Researcher: The target is the ThiamineS protein from Dethiobacter alkaliphilus: MKVIRVFLHNFLDTYSGQGPETELEILDGWQVRDVLAAIGIEPEIIGVVLVNKKLADKDTEIKANDRVDLYPLFGGG

The starting binder is a nanobody, numbered sequentially rather than by an antibody scheme: QVQLQESGGGLVQAGGSLRLSCAVSGITVSLLNVYWYRQAPGKQRELVAIIFSNGETVYADSAKGRFTISRDNTKNTVYLQMDNLKPEDTAVYYCNAVDRYNGYWGQGTQVTVSS

Predicted starting complex, target first:
């Protein structure tokens, strides 16, 4: 069983019934956007993605035991 | 009310340095994650650096080794030290500060790097 830790920052923790940190079972070849789909978060509301504390994007491949931190996009500009 | 004001931009020769400031009023800066973005004419806005409320920092690849984000809690201000500047760093630089539910933006400060 392959799992990752997902941290939902700011208001994103409202998508989780287990609080701001959750474990998620993944399949081989998953990317960050697959994590978002599994949690039910539209990719457009995510502004910053970290994988293992490093800046990443929604196409970054996810492996077992990865840490994923998700931060919402705050509009403006 | 929360306000962000960027300053420190200007014209600088390639290889030079600038320090940008993001002065925050209306909220304690250490409660915020603060981002520096930049946008060059005709380009999409891009992330440059982050300082989190806990003091951890993250940099985009374009900034690593040349830019340093820092925070002075006594002045309620976040800085972006930019060294070894290149013409491709020419852009309007924006600070963005976020708390649990809200995001706040400054008006931007122009950085122009001449060759």

What is the site like?

Modeller: It spans the target's helical F11, D13 and T14, strand residues V48, L50, Y71 and P72, and loop residues N10, K53, L55 and F74 through G77. The structures are models, so read every binding effect as computed, not measured. Each mutant is built on and compared with the incumbent, the best design so far.

Researcher: Binder F52, in CDR2, rests against target L50 and Y71. Does F to L at position 52 disrupt association?

Modeller: Yes, severe disruption is predicted. No reliable binding arrangement emerges. Leucine probably cannot replace the ring's broad, flat surface.

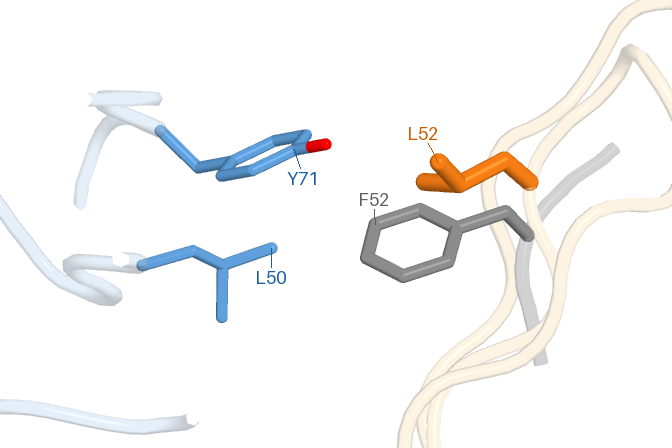
F to L at position 52 beside L50 and Y71, with the old side chain gray, the new one orange and target residues blue. The close-ups each come from a single predicted structure, whose polar contacts are dashed; the discussion ignores those that don't recur across predictions.

Researcher: In CDR3, V98 contacts target F74, D99's backbone hydrogen-bonds to N10, and R100 engages N10, F11 and D13. Do V to F at position 98, D to E at 99 and R to S at 100 bring a gain of affinity?

Modeller: No, predicted affinity falls sharply, and the placement is uncertain. Losing R100's salt bridge to target D13 may contribute, but the substitutions aren't separable.

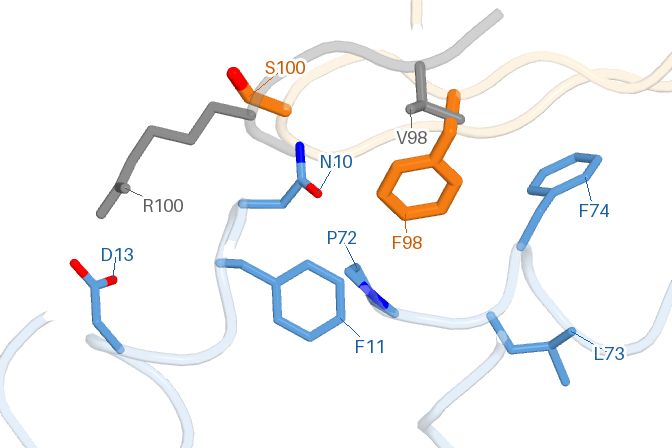
V to F at position 98 and R to S at 100, near target N10, F11, D13 and F74.

Researcher: CDR1's Y35 lies against target V48. Is Y to M at position 35 expected to increase affinity?

Modeller: No, a decrease is expected. Methionine makes no lasting contact, perhaps because it is flexible and lacks a polar tip to anchor it.

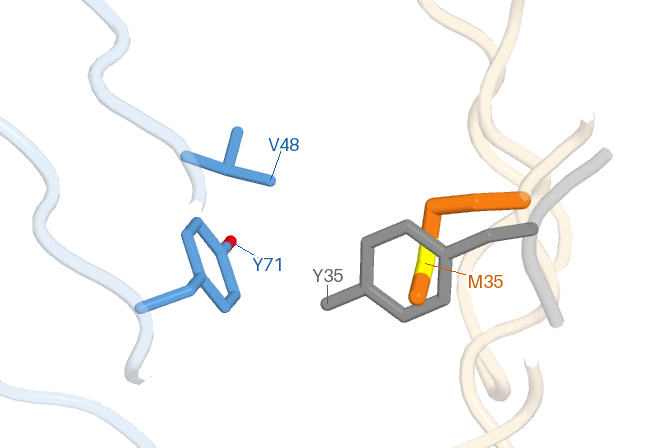
Y to M at position 35, near target V48 and Y71.

Researcher: CDR2's V58 meets target L50 and L55. Does V to L at position 58 disrupt association?

Modeller: Yes, badly in the prediction, which finds no dependable pose. Leucine is still hydrophobic, so its size or shape is the likely problem.

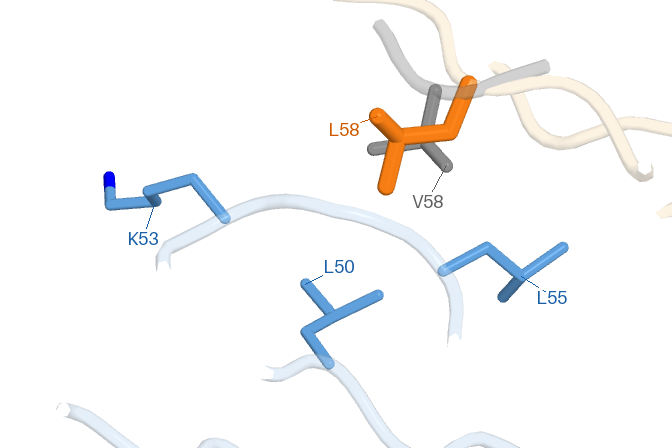
V to L at position 58, near target L50, K53 and L55.

Researcher: CDR1's N33 grazes target Y71. Is N to D at position 33 a gain-of-affinity substitution?

Modeller: Yes, predicted affinity improves, making this the incumbent. Aspartate only brushes target N10 and Y71. It adds negative charge at similar size, but those faint contacts don't explain the gain.

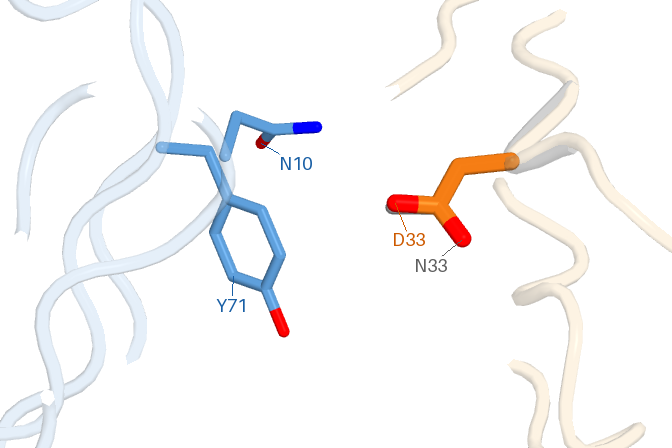
N to D at position 33, near target N10 and Y71.

Researcher: Binder L32 has no regular contact, Y35 touches target V48, and E56 forms a salt bridge with target K53. Are L to Y at position 32, Y to R at 35 and E to D at 56 expected to increase affinity?

Modeller: Yes, an increase is expected, and all three carry forward. R35 keeps the V48 contact and hydrogen-bonds to target P72's backbone. Y32 and D56 make no persistent contact, so the salt bridge is gone. Arginine's long stem and polar tip plausibly help, though no substitution can take sole credit.

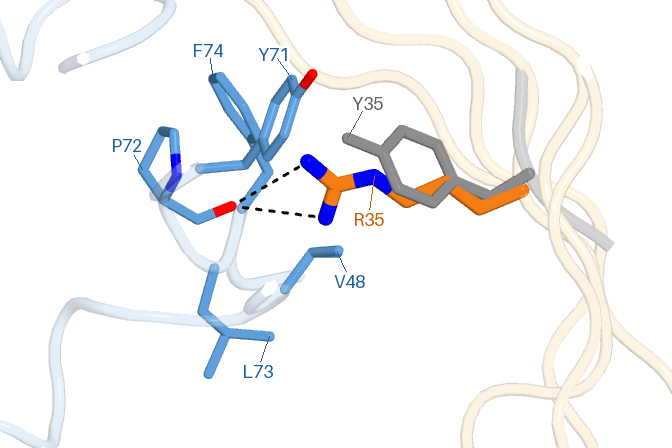
Y to R at position 35, near target V48, P72 and F74.

Researcher: Binder R100 lies along target N10, hydrogen-bonds to the N10 and F11 backbones, and pairs with D13. Does R to Y at position 100 disrupt association?

Modeller: Yes, modelled association weakens. Tyrosine contacts N10 and F11, keeps the F11 backbone bond, and hydrogen-bonds to D13 and T14. These apparently don't repay the lost salt bridge and N10 backbone bond.

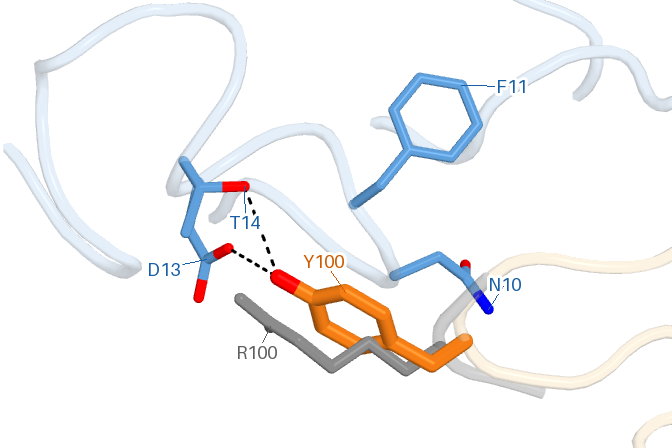
R to Y at position 100, near target N10, F11, D13 and T14.

Researcher: N96, in CDR3, has no consistent target contact. Is N to V at position 96 a gain-of-affinity substitution?

Modeller: Yes, computed affinity improves, and this becomes the incumbent. Valine also stays off the target, but binder R100 gains contact with target F11, and binder W105 with target F74. Valine favors strands and may steady the base of CDR3.

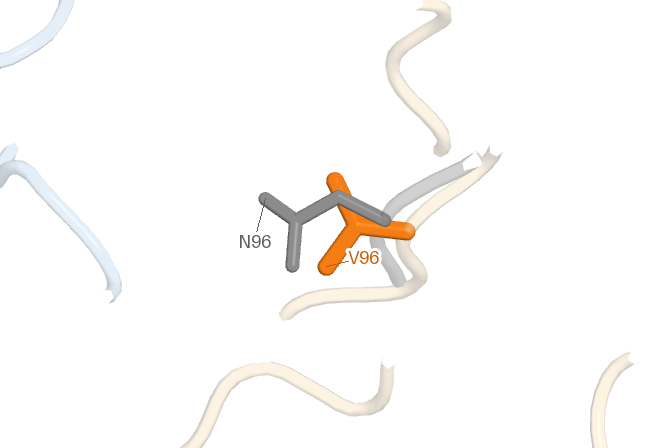
N to V at position 96, with no target residue close enough to draw.

Researcher: CDR3's G103 skims target F74. Is G to N at position 103 expected to increase affinity?

Modeller: No, a large decrease is expected. Asparagine presses against F74, but binder R100 loses its packing with target F11, and binder W105 its hydrogen bond to F74's backbone. A side chain here may displace the loop.

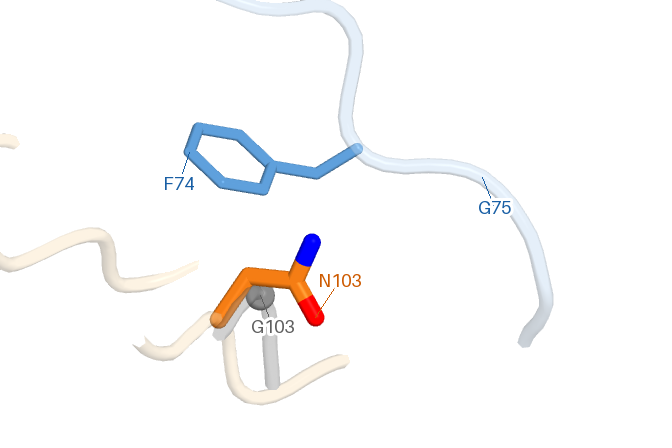
G to N at position 103, near target F74 and G75.

Researcher: From that same glycine beside target F74, does G to A at position 103 disrupt association?

Modeller: Yes, disruption is predicted, though less than with asparagine. Alanine contacts F74, while binder R35 loses target V48 and P72, and R100 again stops packing with F11. Even a methyl group seems too much.

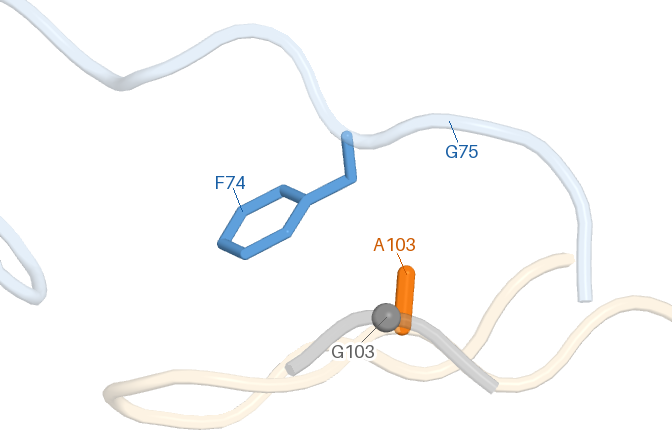
G to A at position 103, near target F74 and G75.

Researcher: Binder Y59 grazes target L55, Y101 rests on F11, and G103 skims F74. Do Y to P at position 59, Y to H at 101 and G to R at 103 bring a gain of affinity?

Modeller: No, predicted affinity drops steeply, with no trustworthy pose. That fits a need for glycine at 103, but the other substitutions could also hurt.

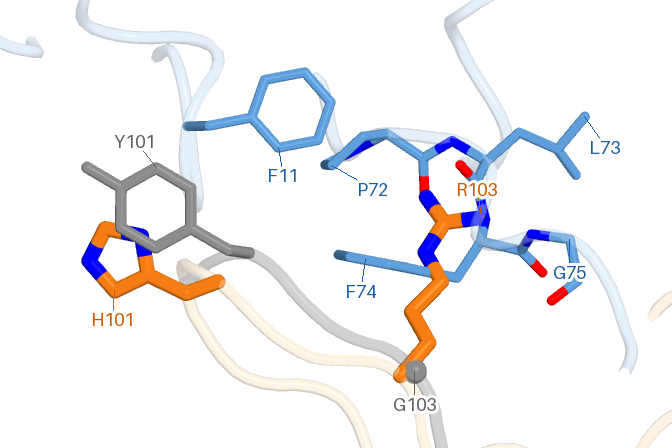
Y to H at position 101 and G to R at 103, overlaid on the earlier design's pose near target F11 and F74.

Researcher: Binder V98 touches target F74, R100 holds N10, F11 and D13, and Y101 meets F11. Are V to L at position 98, R to H at 100 and Y to T at 101 expected to increase affinity?

Modeller: No, a large decrease is expected. L98 retains F74. H100 keeps the backbone bonds but offers D13 only a hydrogen bond, and neither it nor T101 packs well with F11. Lost charge pairing and hydrophobic cover may both matter.

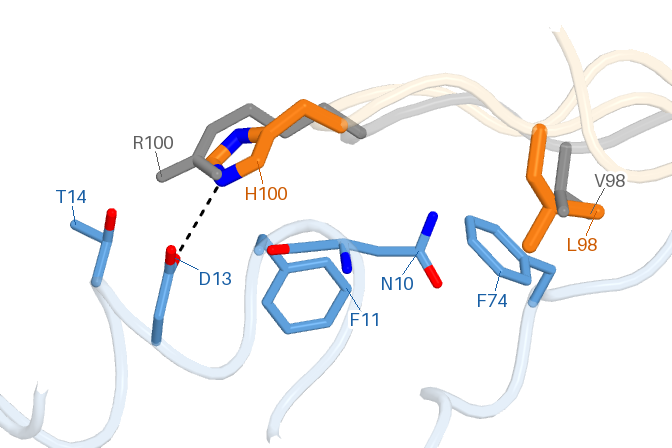
V to L at position 98 and R to H at 100, near target N10, F11, D13 and F74.

Researcher: Binder V58 now contacts just target L50. Does V to Y at position 58 disrupt association?

Modeller: Yes, strong disruption is predicted. Tyrosine reaches L50 and K53, but binder F52 loses L50, and R100 its packing with F11. As with leucine, extra bulk probably upsets the fit.

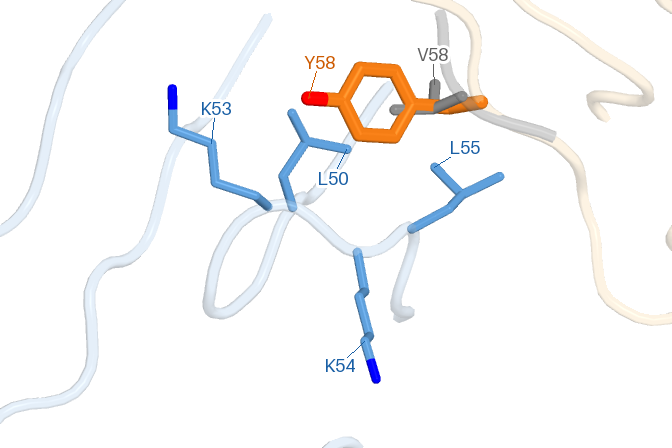
V to Y at position 58, near target L50, K53 and L55.

Researcher: Binder D33 lightly touches target Y71. Is D to L at position 33 a gain-of-affinity substitution?

Modeller: No, it greatly reduces predicted affinity and leaves the pose unresolved. Despite the nearby aromatic ring, a hydrophobic side chain seems unsuitable.

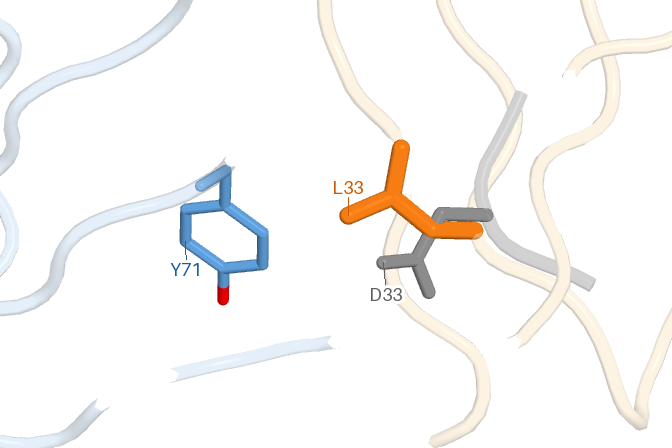
D to L at position 33, near target Y71.

Researcher: Again replacing the aspartate by target Y71, is D to T at position 33 expected to increase affinity?

Modeller: No, a large decrease is expected. Threonine holds no stable contact. Being small and polar is apparently not enough.

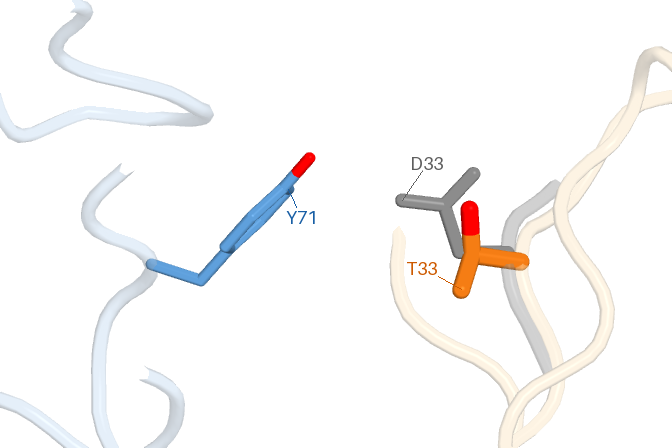
D to T at position 33, near target Y71.

Researcher: Binder I50 contacts target V48, F52 meets L50 and Y71, and N102 brushes F74. Do I to T at position 50, F to Y at 52 and N to L at 102 disrupt association?

Modeller: Yes, severely in the model, with no convincing placement. Two new hydroxyls may suit this hydrophobic patch poorly, though no single substitution can be blamed.

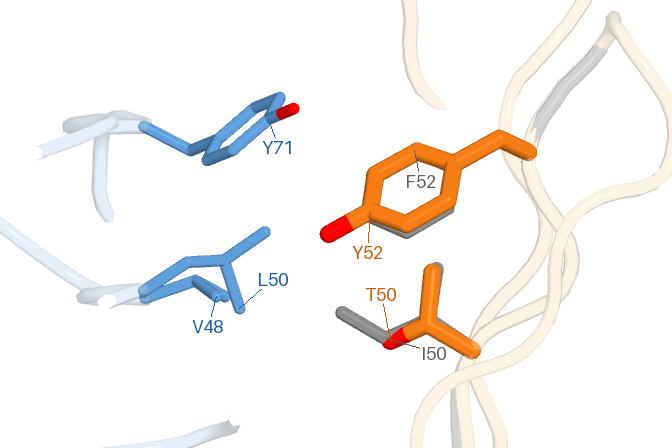
I to T at position 50 and F to Y at 52, overlaid on the earlier design's pose near target V48, L50 and Y71.

Researcher: Back at D33's glancing contact with target Y71, is D to P at position 33 a gain-of-affinity substitution?

Modeller: No, computed affinity falls heavily. Proline makes no sustained contact. It removes the charge and may also distort CDR1's backbone.

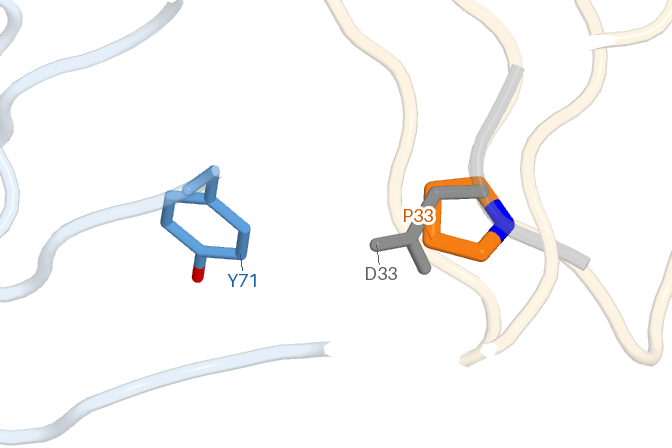
D to P at position 33, near target Y71.

Researcher: Is D to E at position 33, lengthening that acid beside target Y71, expected to increase affinity?

Modeller: No, a large decrease is expected. Glutamate sits more firmly against Y71, but binder R35 loses its bond to target P72, and binder W105 loses both its packing and its bond with F74. The position appears to need aspartate's short reach as well as its charge.

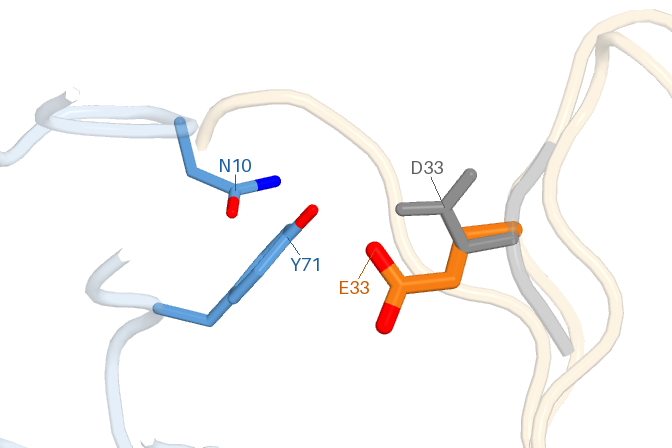
D to E at position 33, near target N10 and Y71.

Researcher: Which design is best overall?

Modeller: The one carrying L to Y at position 32, N to D at 33, Y to R at 35, E to D at 56 and N to V at 96. It is predicted to bind far better than the start, with moderate confidence in the interface.

Its sequence is: QVQLQESGGGLVQAGGSLRLSCAVSGITVSLYDVRWYRQAPGKQRELVAIIFSNGDTVYADSAKGRFTISRDNTKNTVYLQMDNLKPEDTAVYYCVAVDRYNGYWGQGTQVTVSS

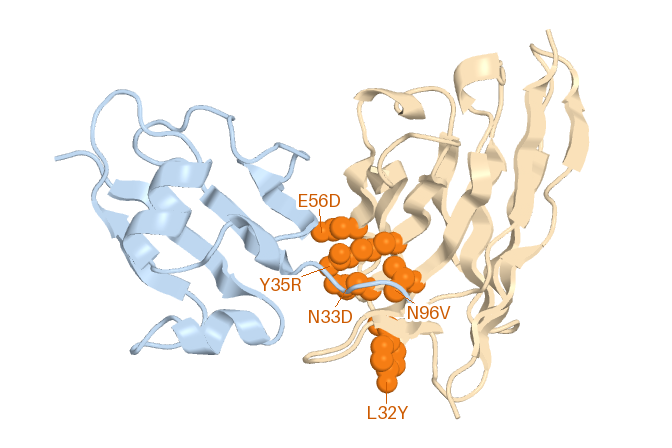
The whole final complex, with the target pale blue, the binder pale orange and side chains that differ from the start as orange spheres.

Researcher: What does this target want from a binder?

Modeller: The predictions favor hydrophobic cover for the target's strands and L55, supplied by binder L47, I50, an aromatic F52 and a compact V58. Around target F74, they favor binder V98, W105 and R35, the last two also hydrogen-bonding to target backbone. At the target's helix, binder D99 and R100 bond to N10, Y101 covers F11, and R100's positive charge pairs with D13.

They also favor aspartate at binder position 33, valine at 96 and glycine at 103, despite little direct contact. They disfavor bulk at 58, side chains at 103, leucine at 52, methionine at 35 and losing the charge at 100. An added contact is no advantage when it costs neighboring residues theirs.